The target is a histidine kinase from Sphingomonadales, possibly a single domain of it.

Target sequence: MIPSRPILVYEQDRSVLASLKFALTLEGYCVLDGTSAQADPRRAACLIIEQRYGSGDGLGHLKQLRASGCSAPAVLLATNPTRAIRDRADAAGITLVEKPLLTDDLTRALRSVVRQQEAA

Starting nanobody (VHH) binder, numbered sequentially along the chain: QVQLQESGGGLVQPGGSLRLSCAASGSIFNIIYYGWYRQDPGKGRELVALIFSDGRTMYAGSVKGRFTISRDNAKNTVYLEMSSLKPEDTAVYYCNAEQQTGEYSSVPFWGQGTQVTVSS

The predicted pose of the binder on its target:
């Protein structure tokens, strides 16, 4: 059996984290809390990062992960994103998904991102 | 501390029905979700169904339409109503809950499990 590369979730709100983990697990993904001891960003299939993660800058957290050797694709989760945040996400080449997650937008974004990884 | 106690497991024929109960006791505050998982010998635990504090439910594809999760807040009890049971539903069923303990922290709790056997 070949181990699945996990989706790592960087989200501090415990209820949102639980919702994301379980929704994605039901879709067949392996999902870990990004702060877990088992989470290795360099082995991730995709990163899901909340815009205010950590010290309030999720894109900044992504930069730190990239600097440490993480090349995984990323999806930014944002509530009421400003134009500045949209521009930063576009400049970084990552998909922005707006909260609340009332549709399957996140799942569609992940399928696109993970499918690209599988083809490469 | 939260304690979870399952009951209602047993032997049932294919096509039959069973209702599992999970009684929660102890310091029952700020529960993010209750859930049911199941496990075959030699396999990992599989998510079956969840019910969140806001009433949202999630189901594994293999049980959707056949199983219903619900809760009775007055009794602090979560139910899993299982119908159209199949041999592949045979497993130990575990009740699970996650309690928020701080702004960014939570603790999971597990019951001891109840055996469900679907056999002709």
């Amino acid at each position: 059996m070949i181990p699945s590369r996990p989706i790592l979730v960087y989200e501090q709100d415990r209820s949102v984290l639980a919702s994301l983990k379980f929704a994605l697990t039901l879709e067949g993904y392996c999902v870990l809390d990004g702060t877990s001891a088992q989470a290795d960003p360099r082995r991730a299939a995709c990163l899901i990062i909340e815009q205010r993660y950590g010290s309030g800058d999720g894109l900044g957290h992504l930069k730190q992960l990239r600097a440490s050797g993480c090349s995984a694709p990323a999806v930014l989760l944002a509530t009421n994103p400003t134009r500045a945040i949209r521009d930063r996400a576009d400049a970084a080449g990552i998909t922005l998904v707006e909260k609340p997650l009332l549709t399957d937008d996140l799942t569609r974004a992940l399928r696109s991102v993970v499918r690209q990884q599988e083809a490469a | 501390q939260v304690q979870l106690q399952e009951s209602g497991g047993g032997l049932v024929q294919p096509g039959g029905s069973l209702r599992l109960s999970c009684a929660a006791s102890g310091s029952i505050f700020n529960i993010i979700y209750y859930g049911w998982y199941r496990q075959d010998p030699g396999k990992g635990r599989e998510l079956v169904a969840l019910i969140f504090s806001d009433g949202r439910t999630m189901y594994a594809g293999s049980v959707k339409g056949r199983f219903t999760i619900s809760r009775d807040n007055a009794k602090n009890t979560v139910y899993l109503e299982m119908s159209s049971l199949k041999p592949e539903d045979t497993a130990v069923y575990y009740c699970n809950a996650e309690q928020q303990t701080g702004e960014y922290s939570s603790v999971p709790f597990w019951g001891q499990g109840t055996q469900v056997t679907v056999s002709s």

All structures and binding effects described here are computational predictions, and none was measured in an experiment.

The first step makes the change I32S in the binder's CDR1, and predicted affinity falls. Ile32 rests against the target's Arg14 and Ser15, both in a helix, whereas the serine variant cannot be placed on the target with confidence. Serine is short and polar, so it probably gives up the nonpolar surface that isoleucine lays against the helix. The starting design remains the running best.

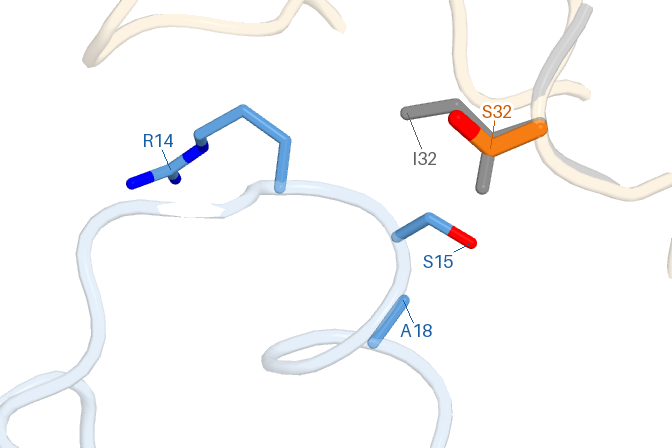
I32S laid onto the earlier design's pose, with the old side chain in gray, the new one in orange, and target residues Arg14, Ser15 and Ala18 in blue. The close-ups each come from a single predicted structure, whose polar contacts are dashed; the text goes by what most predictions agree on, which may be fewer bonds.

Next comes Y33S, one position along CDR1, which is inferior by the score. The binder's Tyr33 lies against target Ala18, and with serine there the model finds no reliable binding arrangement. Alanine's tiny side chain leaves room for a broad ring to approach a helix, and serine is likely too small to fill that room.

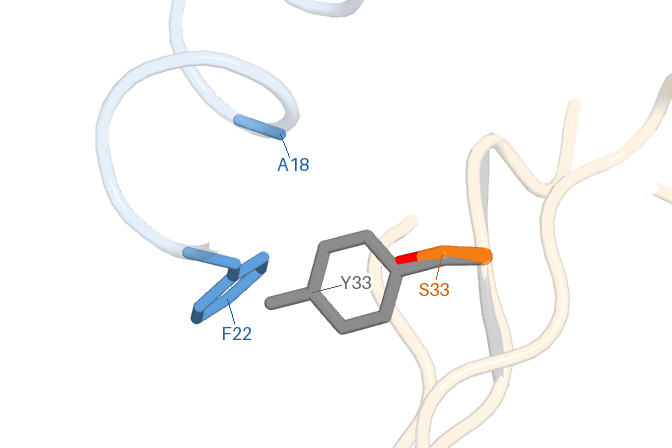
Y33S laid onto the earlier design's pose, with target Ala18 and Phe22.

Pairing L50H in CDR2 with Y104W in CDR3 is disfavored by the calculation. Beforehand, the binder's Leu50 meets target Phe22, and its Tyr104 meets Gln12 in a target loop; afterward, the binder's placement is uncertain. Histidine may be too polar a partner for the phenyl ring, or tryptophan too bulky beside the loop, but this step cannot separate the two.

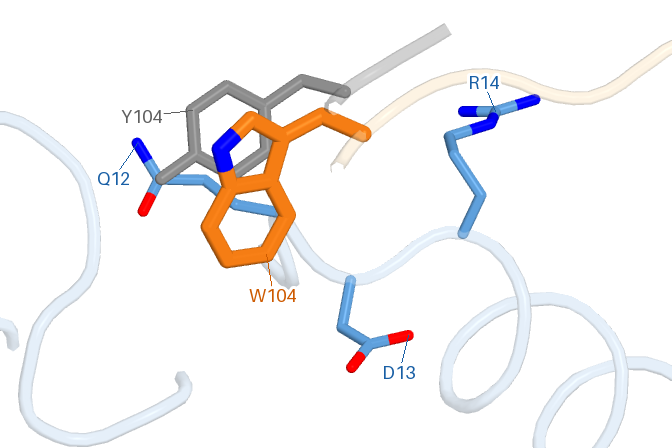
Y104W with target Gln12, Asp13 and Arg14.

With D54E in CDR2, predicted affinity rises. Neither the old aspartate nor the new glutamate holds a steady contact with the target, so the contacts do not explain the gain. The change keeps the negative charge and lengthens the side chain by one methylene group. Glu54 is carried forward in the new running best.

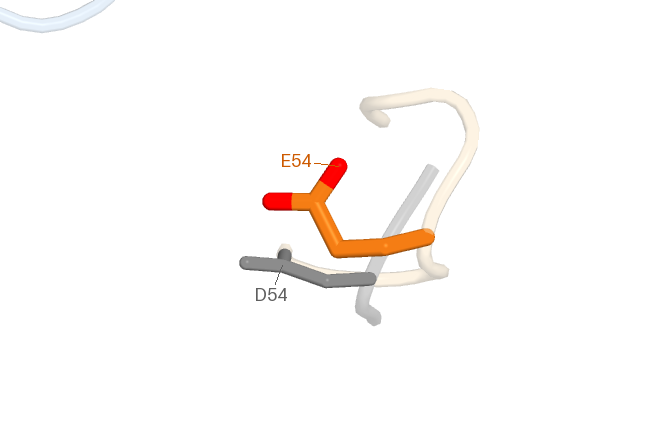
D54E, with no target residue close enough to be drawn.

M58Y, also in CDR2, is far inferior by the score. In the running best, the binder's Met58 nestles against target Phe22, Ala23 and Leu26, while the tyrosine variant has no dependable pose. Methionine can bend to follow an uneven hydrophobic patch, and a rigid ring with a polar tip plausibly cannot fit the same space. Met58 stays.

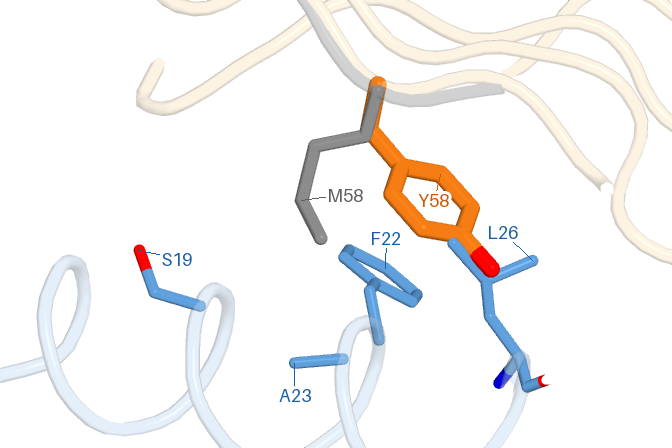
M58Y laid onto the earlier design's pose, with target Ser19, Phe22, Ala23 and Leu26.

The calculation disfavors the next change, E103S in CDR3. The binder's Glu103 only grazes target Gln12, yet replacing it leaves the complex poorly defined. Serine removes both reach and negative charge. Either could matter to the loop, but so faint a contact offers little explanation.

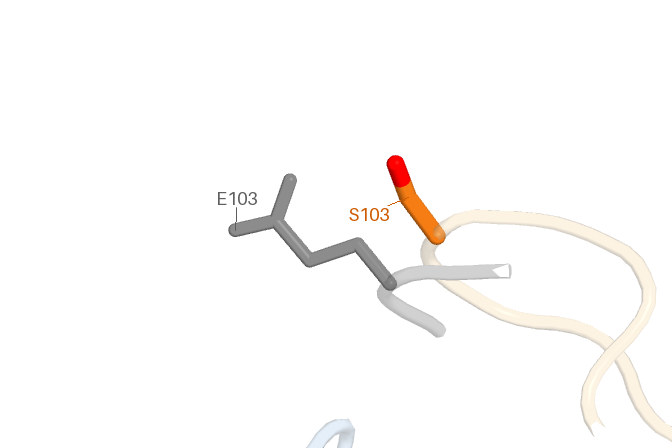
E103S, with no target residue near enough to appear.

After Y59T in CDR2, predicted affinity falls sharply. The binder's Tyr59 makes only glancing contact with target Leu26, and the threonine variant does not settle into a trustworthy pose. The loss seems too large for that contact alone. One possibility is that the ring supports the binder's own structure next to Met58, in a way a small, branched side chain cannot.

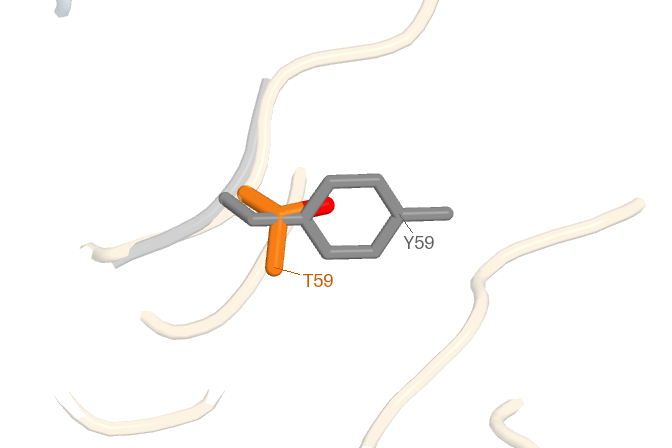
Y59T laid onto the earlier design's pose, with no target residue close enough to be drawn.

The following step combines Y33K in CDR1 with F52W in CDR2 and is strongly disfavored by the calculation. In the running best, binder Tyr33 covers target Ala18 and Phe22, and binder Phe52 covers target Ala18 and Ser19. No convincing arrangement emerges for the variant. Lysine brings a charge to a largely nonpolar patch, and tryptophan needs more room against the helix, so either or both could be responsible.

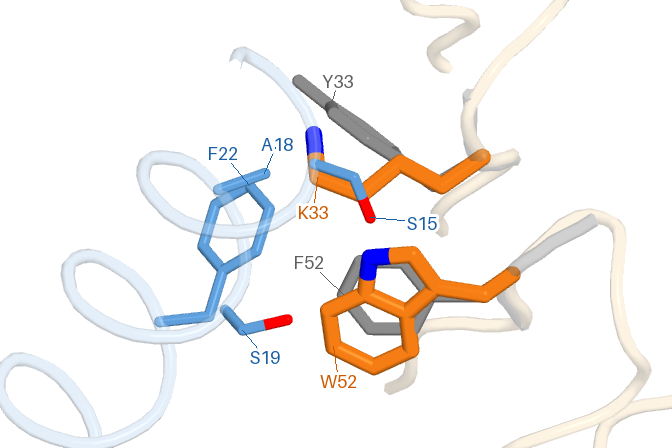
F52W and Y33K laid onto the earlier design's pose, with target Ser15, Ala18, Ser19 and Phe22.

Y59L in CDR2 together with S105N in CDR3 is far inferior by the score. Both original residues sit at the margin of the interface, with binder Tyr59 brushing target Leu26 and binder Ser105 brushing target Arg14. The variant's contacts cannot be read reliably. A second large loss on replacing Tyr59 fits a supporting role for its ring, although the asparagine may contribute.

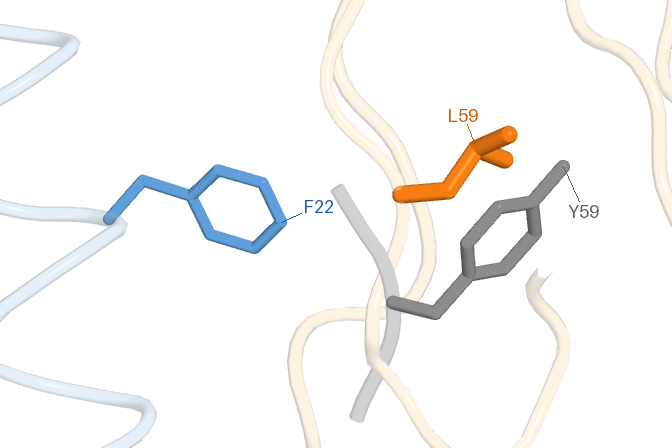
Y59L with target Phe22.

When Y33G is tried in CDR1, predicted affinity falls steeply. Glycine removes the whole side chain that lay across target Ala18 and Phe22, and the model no longer positions the binder with any certainty. As with serine, lost packing is a likely cause, and glycine's backbone freedom may also loosen the loop.

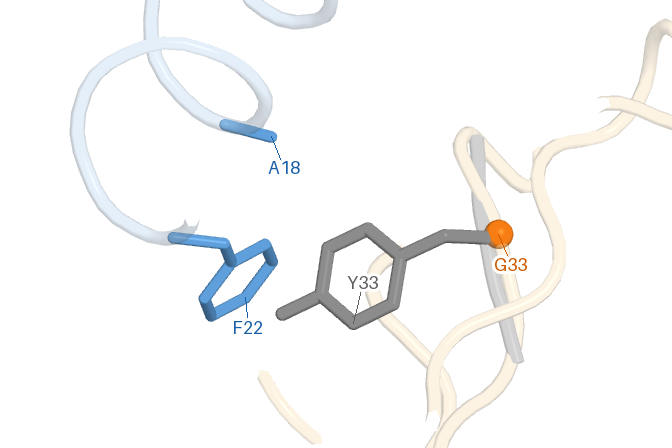
Y33G laid onto the earlier design's pose, with target Ala18 and Phe22.

Two neighboring CDR3 changes, Y104H and S105T, are together favored by the calculation. The binder's His104 leans on target Gln12 as the tyrosine did, and its Thr105 skims target Arg14 as the serine did. Histidine's smaller, polar ring may suit the glutamine, while threonine's branch may steady the loop. The contact partners are unchanged, however, and neither change can be credited alone. Both join Glu54 in the running best.

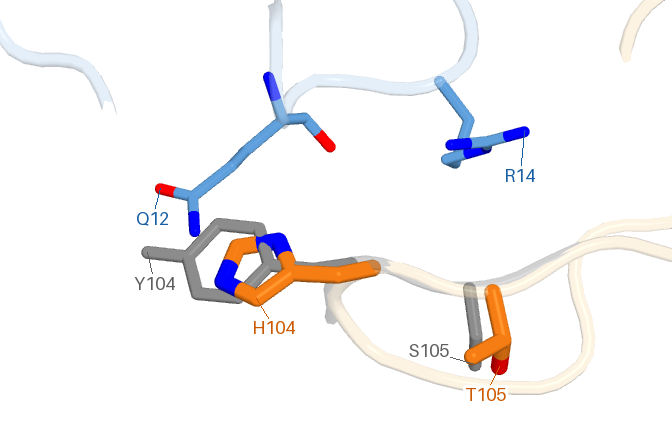
Y104H and S105T with target Gln12 and Arg14.

P108K, further along CDR3, leaves predicted affinity about the same. The binder's Pro108 has no lasting contact with the target, whereas Lys108 brings a positive charge close to the like charge of target Lys21. Elsewhere, binder Glu98 gains a salt bridge with target Arg14. The repulsion and the attraction may roughly cancel, and the running best keeps its proline.

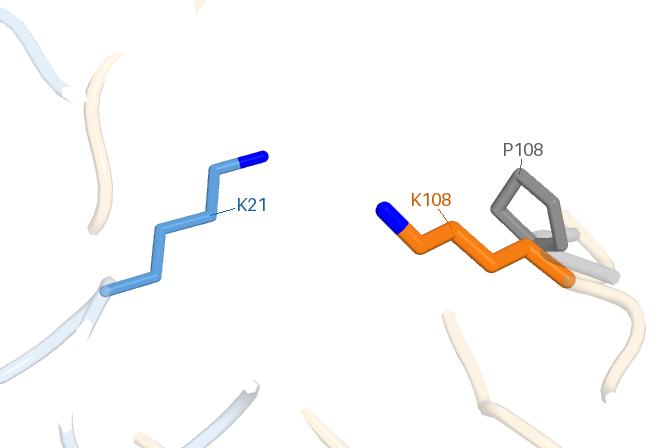
P108K with target Lys21.

Back in CDR1, Y33W is heavily disfavored by the calculation. Tyrosine's fit against target Ala18 and Phe22 gives way to an uncertain complex, even though tryptophan is also aromatic. Since serine and glycine lose ground too, the position appears to need a ring of about tyrosine's size and shape, and perhaps its hydroxyl.

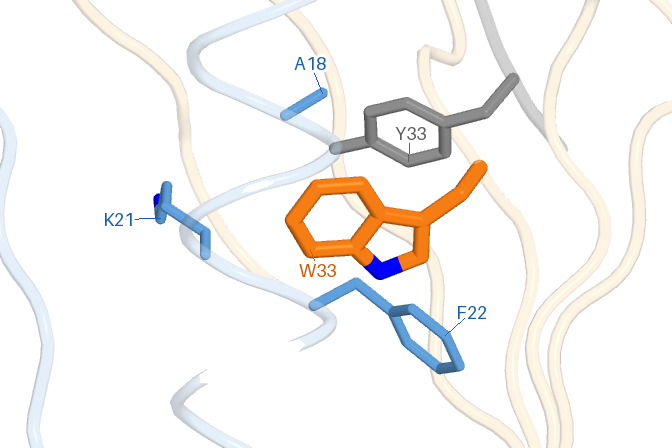
Y33W with target Ala18, Lys21 and Phe22.

The CDR3 change H104R is inferior to the running best by the score. Like histidine, the arginine lies against target Gln12, and it adds a hydrogen bond to that residue. An extra bond therefore need not improve a design. The cost of ordering a long, flexible side chain, or of bringing positive charge toward target Arg14, may outweigh it. His104 is retained.

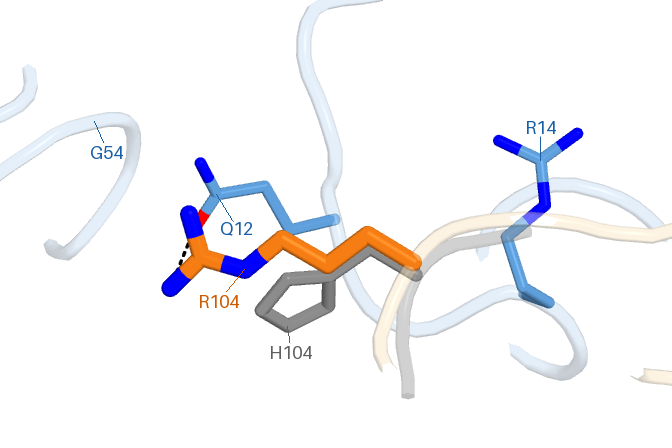
H104R with target Gln12, Arg14 and Gly54.

Predicted affinity falls with E103Q, next door in CDR3. The binder's Glu103 has a marginal contact with target Gln12, and glutamine keeps no steady contact at all. Glutamine nearly matches glutamate in size but is neutral, which makes this a cleaner comparison than serine. Both replacements remove the negative charge, suggesting that the charge is useful even though no salt bridge is seen for it.

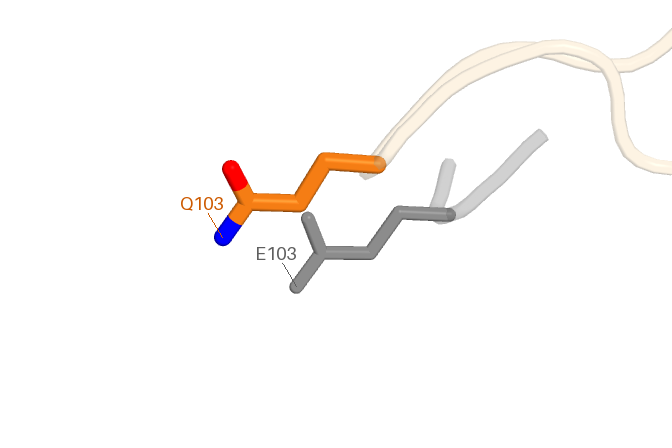
E103Q, with no target residue near enough to be shown.

Combining M58T in CDR2 with H104S in CDR3 gives a design that is far inferior by the score. The binder's Met58 had spanned target Phe22, Ala23 and Leu26, and its His104 had rested on target Gln12; the variant lacks a credible pose. Both new side chains are shorter, so packing may be lost at both ends of the site. How the loss divides between them is unknown.

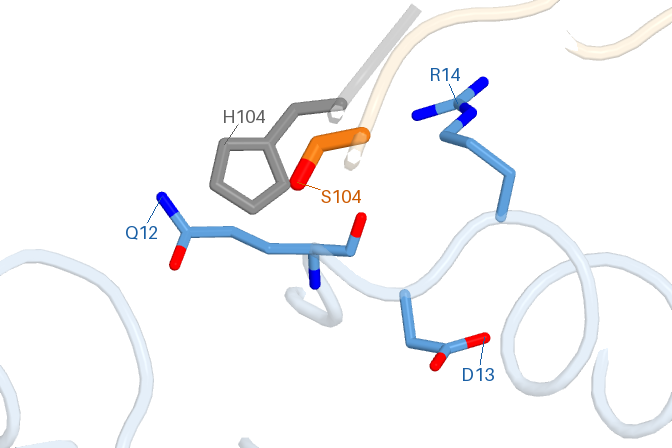
H104S laid onto the earlier design's pose, with target Gln12, Asp13 and Arg14.

With R56D in CDR2, predicted affinity falls a long way. The binder's Arg56 forms a hydrogen bond to target Ser19, while aspartate makes no consistent contact with the target. Arginine carries hydrogen bond donors at the end of a long chain, and aspartate is probably too short to reach the serine. The reversal of charge may add to the penalty.

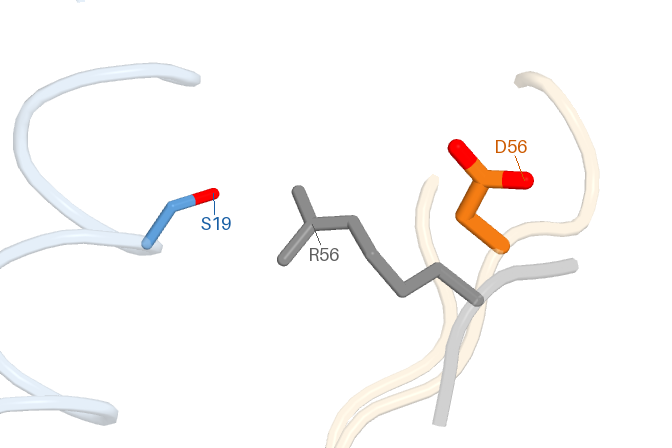
R56D with target Ser19.

L50V, in CDR2, is superior by the score. Valine keeps the contact that leucine had with target Phe22, and the binder's Phe52 now reaches that ring as well. Trimming one carbon while staying hydrophobic may give the two aromatic side chains room to meet, so the benefit could come through a neighbor. Val50 is carried into the running best.

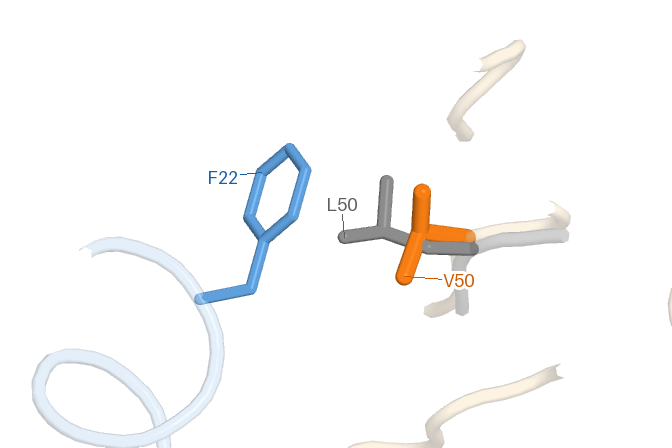
L50V with target Phe22.

The calculation strongly disfavors F52Y, in the same CDR. The binder's Phe52 sits against target Ala18, Ser19 and Phe22, and with tyrosine the binding arrangement becomes unreliable. The only chemical difference is a hydroxyl, which may clash with the helix or become buried without a hydrogen bond partner. A tight space would also be consistent with the earlier paired step that put tryptophan here. Phe52 stays.

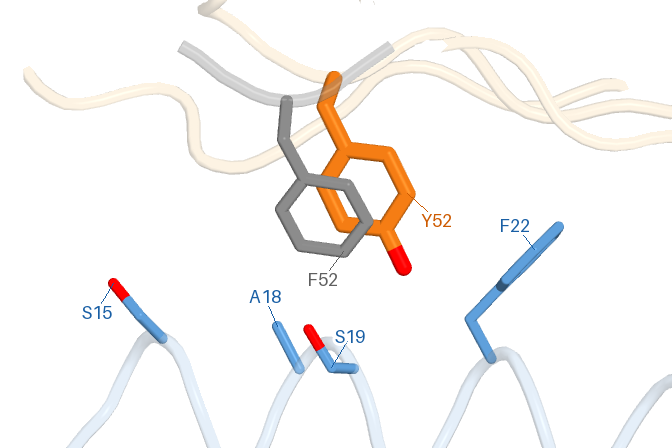
F52Y with target Ser15, Ala18, Ser19 and Phe22.

The overall best design carries L50V, D54E, Y104H and S105T. It is far superior to the starting design by the score, and its interface is predicted with moderate confidence.

Final sequence: QVQLQESGGGLVQPGGSLRLSCAASGSIFNIIYYGWYRQDPGKGRELVAVIFSEGRTMYAGSVKGRFTISRDNAKNTVYLEMSSLKPEDTAVYYCNAEQQTGEHTSVPFWGQGTQVTVSS

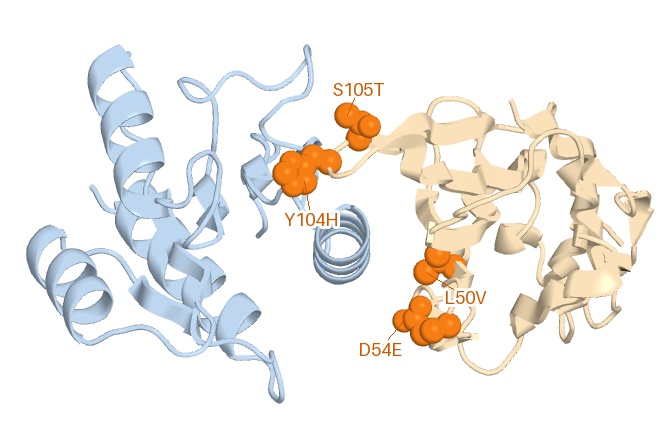
The whole final complex, with the target in pale blue, the binder in pale orange, and the side chains that differ from the start as orange spheres.

For this target, the predictions favor a closely fitted, mostly nonpolar surface over the helical face bearing Ala18, Phe22 and Leu26. Target Phe22 is the center, surrounded by the binder's Tyr33, Val50, Phe52, Met58 and framework Leu47, which also reaches target Leu26. Among the side chains tried, the binder does best with tyrosine at 33, phenylalanine at 52, a small hydrophobic residue at 50 and flexible methionine at 58. Its nonpolar Ile32 covers target Arg14 and Ser15 further along the helix.

Around that patch, the predictions favor polar side chains with suitable reach. A long hydrogen bond donor at binder position 56 serves target Ser19, and binder His104, favored together with Thr105, sits against target Gln12. The binder's Gln100 and Ser106 both lie against target Arg14, the serine adding a hydrogen bond, although neither was varied, nor was Leu47. Binder Glu54, Tyr59 and Glu103 are preferred despite having little or no direct contact.

The changes to avoid in the binder, by these predictions, are shrinking or enlarging Tyr33, adding to the ring of Phe52, putting a small polar residue at 32 or a rigid ring at 58, and placing arginine at 104. The calculation likewise disfavors a short acidic residue at 56, loss of the ring at 59 and loss of the negative charge at 103. What it favors are modest adjustments of size that leave the aromatic packing against the target's helix intact.